The target is a GNAT family N-acetyltransferase from Bacteroidaceae.

Target sequence: MTEEALRTIDTLIIAFAANKPIGFMCIQDQKIEALFLAPGHIGKGIGKRLIRLAINRYKAFYIDVNEQNAQATDIYRHLGFEVFRRNETDSQGNPFPILHMQLKLHKGGR

Starting binder sequence: QPLSTAEKIRELMRSARTMSPEEAAEAAAEFGRRNGREEPLPDDDPPPLLIKYDLREANRAALQ

The predicted pose of the binder on its target:
């Protein structure tokens, strides 16, 4: 059922280390729809590099993140994303707040 | 209630019961290889290796 999850995605990027997949990123309509990294590769700049690639090459200026994921939220803030909306529940209505973030570029127009 | 893409992927990892983040990346890589058009990323991207899959054509064809 991986196909169903990726059915609406335009761009899928896979990260490899030592010939092994260690993470992936999904981009759709100027938004990072998913970003997952193996725990041993978090905090080594790989996520930051992927997010910069998404911004620079795919103009992915939006991301949604669970509020409880403070590590990811801190990374996004350091890269210039800011929260512009918060939902108290996820899309299924579960009590897991979602932060909607938008890149605040030095240049206007986004 | 529609799930976000991230929620769908996270649910797939949970539905596989023991799918690790590495196993999820492998499944995504296999999906990309089977369904996407592989495109190399620009030369100025240093390691780790990144492989891009363009899924637009396959996903458009599956809209029946």
């Amino acid at each position: 059922m991986t196909e169903e999850a990726l059915r609406t995605i335009d761009t899928l990027i896979i990260a490899f280390a030592a010939n092994k997949p260690i993470g992936f990123m999904c981009i759709q309509d100027q938004k990072i729809e998913a970003l997952f990294l193996a725990p041993g590769h978090i905090g080594k700049g790989i996520g930051k590099r992927l997010i910069r690639l998404a911004i620079n090459r795919y103009k992915a200026f939006y991301i949604d993140v669970n509020e409880q994921n403070a590590q990811a939220t801190d990374i996004y803030r350091h890269l210039g994303f800011e929260v512009f909306r918060r939902n108290e529940t996820d899309s299924q209505g579960n009590p897991f707040p979602i932060l909607h973030m938008q890149l605040k570029l030095h240049k206007g127009g986004r | 209630q529609p799930l976000s893409t991230a929620e769908k992927i996270r649910e797939l990892m949970r539905s596989a019961r023991t799918m690790s983040p590495e196993e999820a990346a492998e499944a995504a890589a296999e999906f990309g290889r089977r369904n996407g058009r592989e495109e190399p990323l620009p030369d100025d991207d240093p390691p780790p290796l990144l492989i891009k899959y363009d899924l637009r054509e396959a996903n458009r064809a599956a809209l029946q």

All structures and binding effects described here are computed predictions, not experimental measurements.

## Trial 1: A28S

A28S ranks worse than the parent sequence. In the parent, this alanine in the binder's second helix rests against target F24, whereas the serine variant cannot be placed reliably on the target. A hydroxyl group is probably a poor match for the nonpolar ring, and the substitution is dropped.

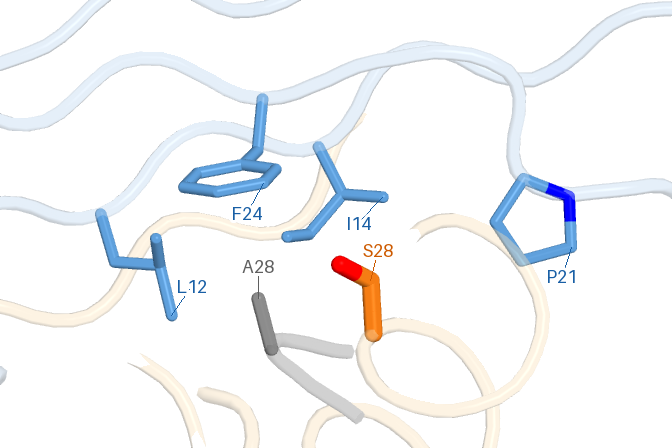
A28S laid onto the parent's pose near target L12, I14, P21 and F24, with the old side chain gray, the new one orange and target residues blue. Only one of the repeated predictions is pictured each time, with dashes for its possible hydrogen bonds; the text follows the consensus of the predictions, so the two can differ.

## Trial 2: E26S

Predicted binding is essentially unchanged by E26S. The glutamate, also in the second helix, lies against target P21, which the shorter serine only grazes. Binder A27 meanwhile gains contact with target T2. The long acidic side chain appears dispensable, but removing it brings no advantage, so E26 stays.

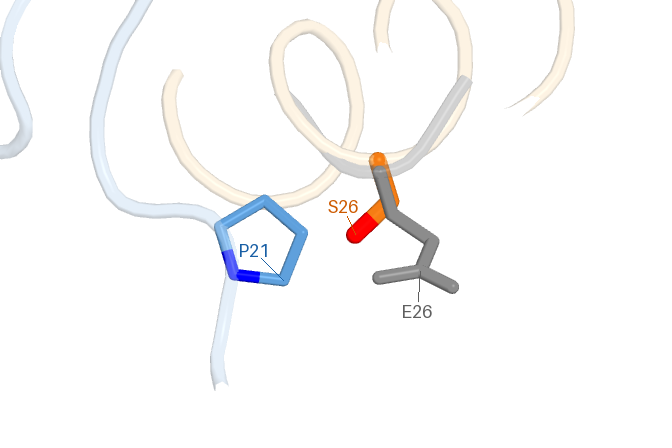
E26S beside target P21.

## Trial 3: L50F

L50F ranks level with the parent sequence. The leucine projects from the binder's strand toward target I13, A15, R49 and L50, and phenylalanine meets the same residues. This largely hydrophobic patch seems to accommodate either side chain, and the substitution is not adopted here.

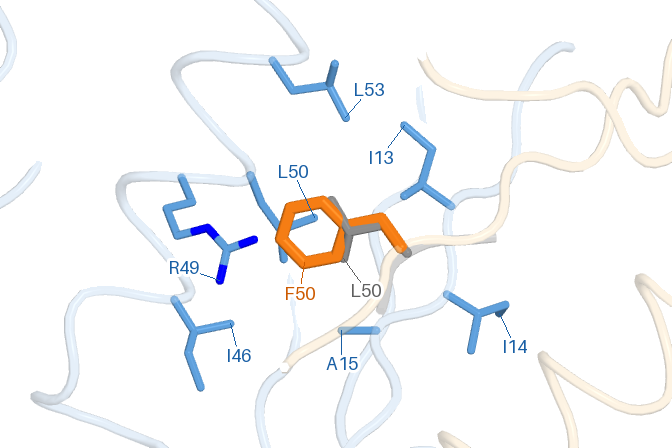
L50F among target I13, A15, I46, R49, L50 and L53.

## Trial 4: A6R

A6R is computed to be neutral. Alanine in the binder's first helix only brushes target E33, while arginine reaches far enough to hydrogen-bond with target Q28 and form a salt bridge with target D29. Binder I9 also picks up target C26. The new polar interactions may repay little more than the cost of displacing water, and A6 is retained.

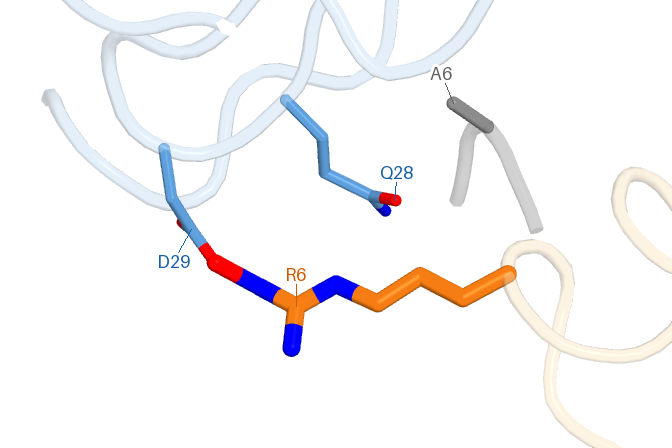
A6R near target Q28 and D29, with the old binder laid onto the new pose.

## Trial 5: S4P

S4P makes no appreciable difference in silico. Serine in the binder's N-terminal loop skims target S91, and proline has no consistent partner. Elsewhere, binder E7 gains contact with target D90, and binder P48 with target A15. Neither serine nor proline seems to contribute much, and the parent sequence stands.

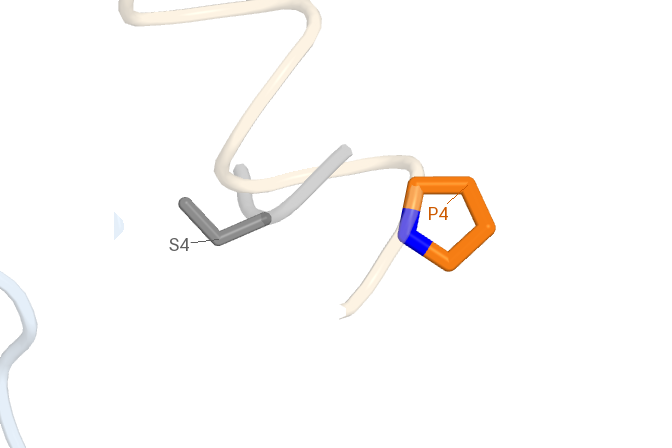
S4P with the old binder laid onto the new pose and no target residue close enough to draw.

## Trial 6: L41M

With L41M, the ranking holds steady. Both side chains reach from the binder's long loop to L53 in a target helix. Methionine is more flexible than leucine but similarly nonpolar, which probably makes them interchangeable here. Leucine is kept.

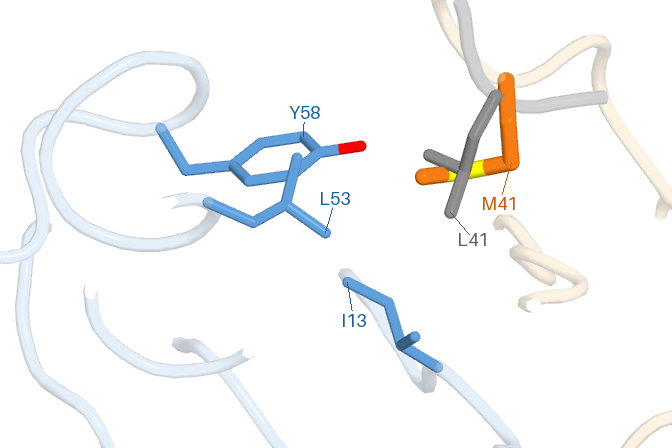
L41M near target I13, L53 and Y58.

## Trial 7: A25E

A25E is predicted to impair binding. The alanine in the binder's second helix nestles against target P21, I22 and G23, and with glutamate the model finds no dependable arrangement of the complex. Such a close approach likely leaves little room for a longer side chain or for water around its charge. The substitution is rejected.

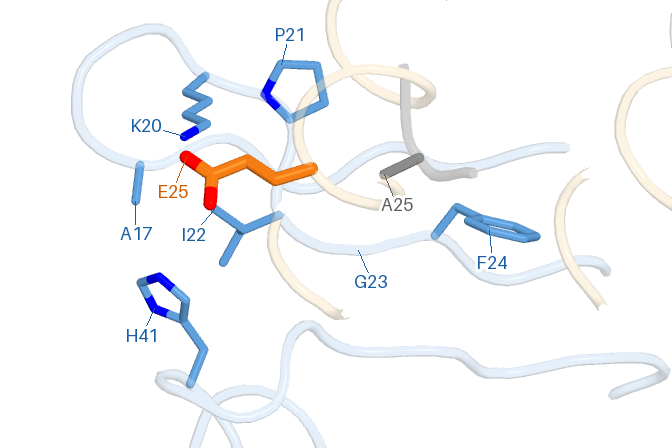
A25E laid onto the parent's pose near target A17, K20, P21, I22, G23, F24 and H41.

## Trial 8: R56Y

R56Y neither outperforms nor underperforms the parent sequence in silico. Arginine in the binder's third helix leans on target D10, a contact that becomes marginal with tyrosine, and binder L50 loses touch with target R49. Although arginine complements aspartate in charge, the pairing appears to matter little. R56 remains.

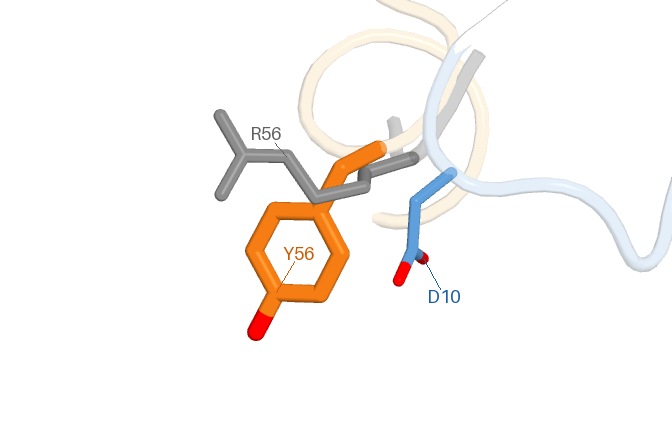
R56Y beside target D10.

## Trial 9: P46K

P46K outperforms the parent sequence in silico. Proline in the binder's long loop makes only glancing contact with target R49, whereas the lysine forms a hydrogen bond to it through the backbone. Binder P48 also gains target A15, and binder A27 gains target T2.

Since lysine and arginine are both positive, attraction between their side chains is an unlikely explanation. More plausibly, removing the proline ring lets the loop present its backbone to R49. The P46K variant becomes the parent sequence.

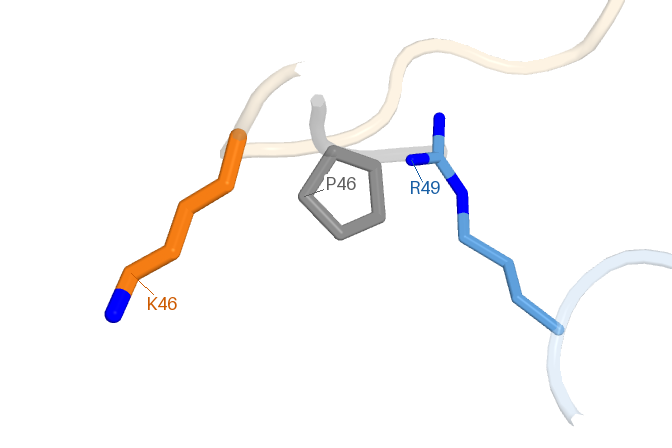
P46K beside target R49.

## Trial 10: L49G

The prediction is largely indifferent to L49G. This position in the binder's strand hydrogen-bonds with target F16, backbone to backbone, and glycine preserves the pairing. Binder L50 gains target I13 while binder P48 loses target A15. Position 49 seems to act mainly through its main chain, and the substitution is not carried forward.

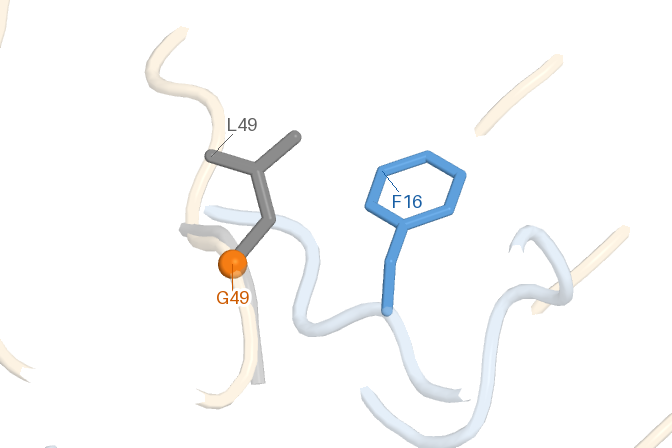
L49G beside target F16.

## Trial 11: K52R

K52R ranks about even with the parent sequence. Lysine in the binder's strand lies along target T11, I13 and Y58 and hydrogen-bonds to Y58. Arginine keeps all of this except the I13 contact. A long, flexible side chain with a positive tip appears to serve in either form, and lysine stays.

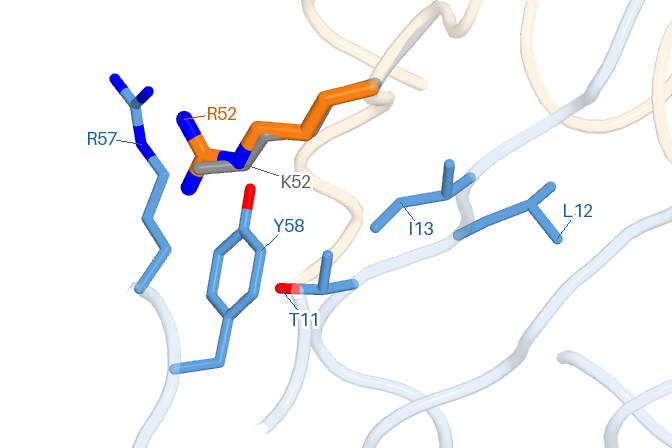
K52R near target T11, L12, I13, R57 and Y58.

## Trial 12: K8R

No clear change in predicted binding follows from K8R. Either residue in the binder's first helix contacts target A5, as might be expected of so conservative an exchange. Binder D43 gains a salt bridge with target R49, and binder T5 parts from target I9. The parent sequence is left as it is.

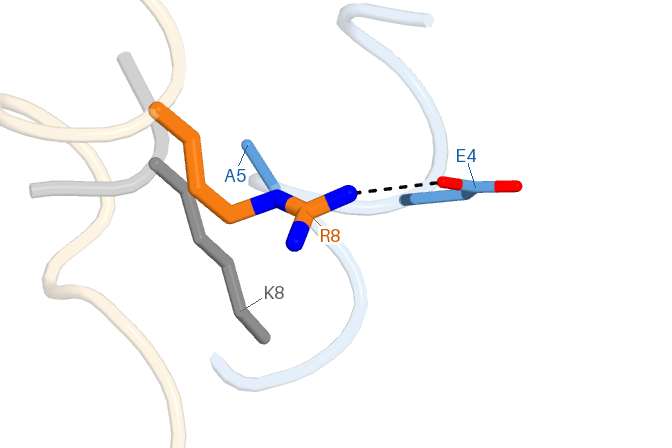
K8R near target E4 and A5, with the old binder laid onto the new pose.

## Trial 13: L50F

L50F, now made alongside K46, is predicted to improve binding. In this parent the leucine touches target A15, R49 and L50, and the larger phenylalanine extends to target I13 as well. The binder also repositions: its I9, M13 and A16 gain target I9, A34 and F36, respectively. Its L3 and T5 leave target Q92 and I9, and its E7 loses a hydrogen bond to target S91.

The ring may fill the hydrophobic patch more completely in this setting, though the wider rearrangement could also contribute. The contrast with trial 3 suggests that a substitution's value depends on the surrounding sequence. P46K/L50F becomes the parent sequence.

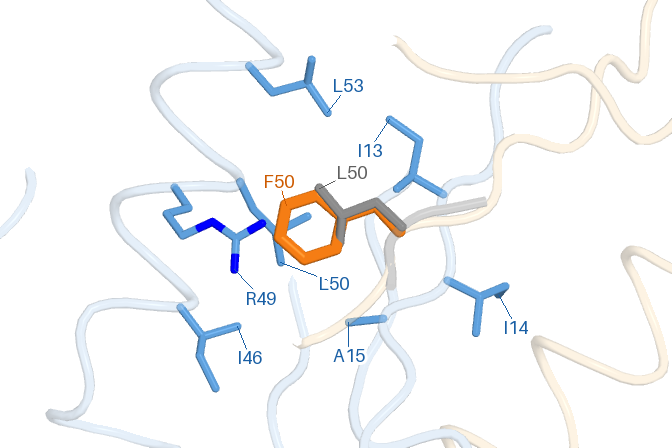
L50F in the K46 background, among target I13, A15, I46, R49, L50 and L53.

## Trial 14: A6V

A6V is computed to be unfavorable. The binder's alanine now sits against target T8, but valine meets target E33 as the binder moves. Binder F31 and L41 gain target L6 and L53, while binder M13, L55 and N59 lose target A34, D10 and T8, respectively.

Size alone is a doubtful explanation, since arginine was tolerated in an earlier parent. Valine branches close to the backbone and favors helices less than either alanine or arginine, which may unsettle this segment. It is not kept.

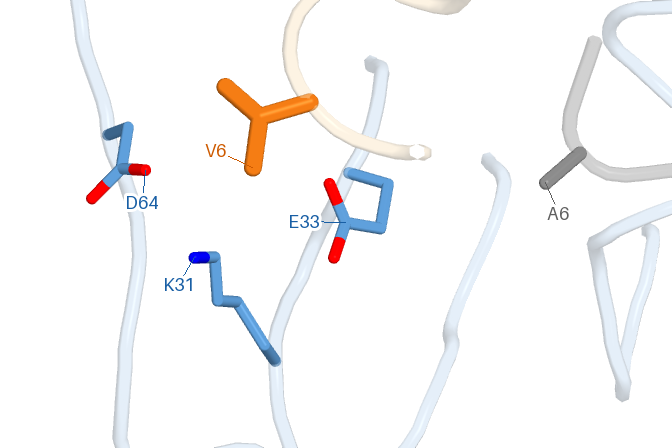
A6V near target K31, E33 and D64, with the old binder laid onto the new pose.

## Trial 15: I9N

I9N underperforms the parent sequence in silico. Isoleucine in the binder's first helix makes nonpolar contact with target I9 and C26, whereas asparagine only skirts target E33, A34 and D64. In the altered pose, binder M13, L55 and N59 again lose target A34, D10 and T8, and binder E11 approaches the like-charged target E4. A hydrophobic side chain probably helps hold this helix in place, so isoleucine is retained.

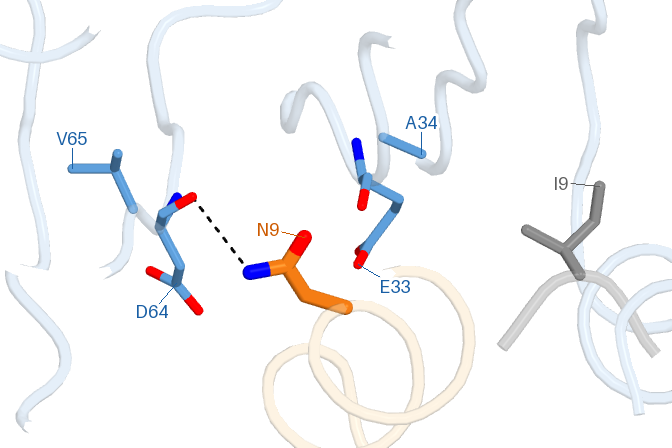
I9N near target E33, A34, D64 and V65, with the old binder laid onto the new pose.

## Trial 16: S4F

S4F ranks better than the parent sequence. The binder's serine has no lasting contact, but phenylalanine settles against target I9, L12 and C26 and forms a backbone hydrogen bond with target I9. Its neighbors follow: binder T5 meets target L6, and binder A6 and E7 pair with the backbones of target R7 and A5. Binder M13, E22 and A25 give up target A34, A38 and G23, respectively.

The aromatic ring plausibly anchors a loose end in a hydrophobic site, bringing the adjoining backbone into hydrogen-bonding range. Proline, tried in an earlier parent, offers neither that reach nor a backbone NH. S4F/P46K/L50F becomes the parent sequence.

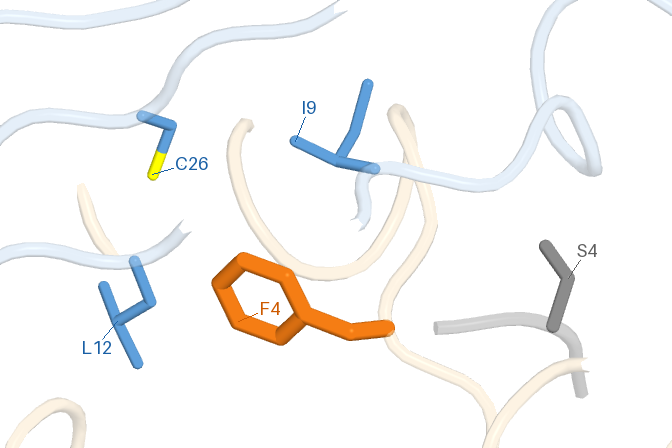
S4F near target I9, L12 and C26, with the old binder laid onto the new pose.

## Trial 17: L55K

L55K is computed to be strongly unfavorable. The leucine, just beyond the binder's strand, contacts target D10 and L12 and shares a backbone hydrogen bond with D10. The lysine variant yields no trustworthy binding geometry. Although the nearby aspartate might seem to invite a positive charge, nonpolar contact with L12 is probably more important. Leucine stays.

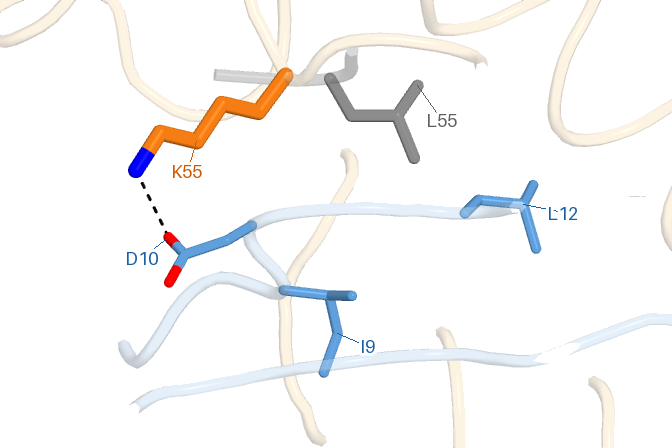
L55K near target I9, D10 and L12.

## Trial 18: K52W

K52W is predicted to impair binding. Tryptophan retains the lysine's contacts with target T11, I13 and Y58 and adds target R57, so lost contacts do not explain the result. A rigid, uncharged ring may suit this site less well than flexible lysine or arginine. The substitution is set aside.

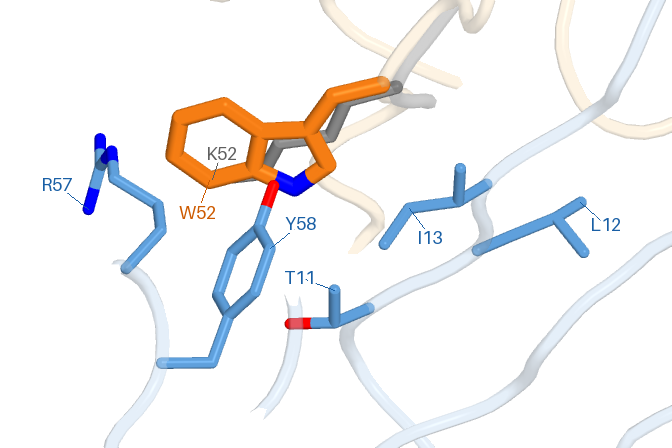
K52W near target T11, L12, I13, R57 and Y58.

## Trial 19: K52D

K52D ranks far worse than the parent sequence. Aspartate keeps target I13 and Y58, hydrogen-bonds to Y58 and forms a salt bridge with target R57, but loses target T11. The binder also shifts, and its F4 abandons target I9 and L12 for target L35.

The new polar bonds apparently cannot offset the disturbed anchor. Taken together, the variants at position 52 suggest a preference for a long, flexible, positive side chain. K52 is retained.

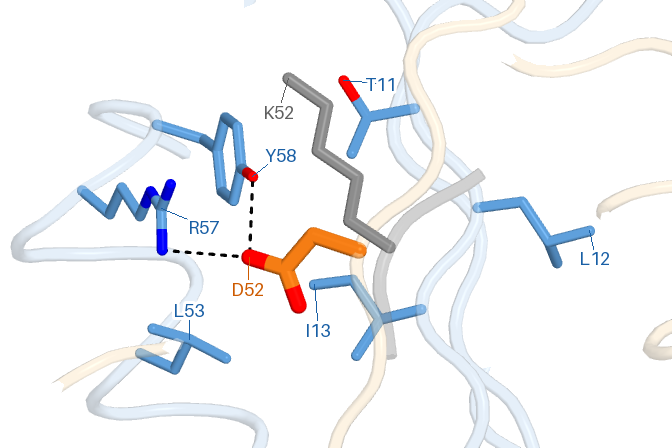
K52D near target T11, L12, I13, L53, R57 and Y58.

## The final design

The best design is S4F/P46K/L50F, which ranks far better than the starting binder and has a confidently predicted interface.

Final binder sequence: QPLFTAEKIRELMRSARTMSPEEAAEAAAEFGRRNGREEPLPDDDKPPLFIKYDLREANRAALQ

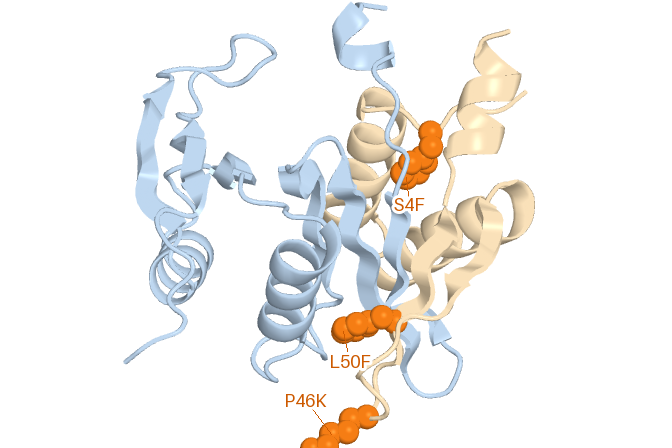
The final complex, with the target pale blue, the binder pale orange and side chains that differ from the start shown as orange spheres.

The predictions favor a binder that extends the target's sheet, with the backbones of binder L49, I51, Y53 and L55 pairing with target F16, I14, L12 and D10. Along this stretch they favor nonpolar leucine at 55, lysine or arginine at 52, and phenylalanine at 50, facing target A15, I46, R49 and L50. The phenylalanine shows its advantage only with K46 present, in a loop that offers backbone hydrogen bonds to target R49.

Near the binder's N-terminus, the models favor an aromatic anchor at 4 and a hydrophobic residue at 9, both against target I9 and C26. In the second helix, small nonpolar residues at 25 and 28 suit the close approach to target P21, I22 and F24. Binder positions 8, 26, 41, 49 and 56 tolerate the alternatives tried.

The predictions argue against polar or charged side chains at binder positions 9, 25, 28 and 55, valine at 6, and tryptophan or aspartate at 52. An added salt bridge does not by itself improve predicted binding, and this target appears to reward well-fitted nonpolar contacts and backbone hydrogen bonds more.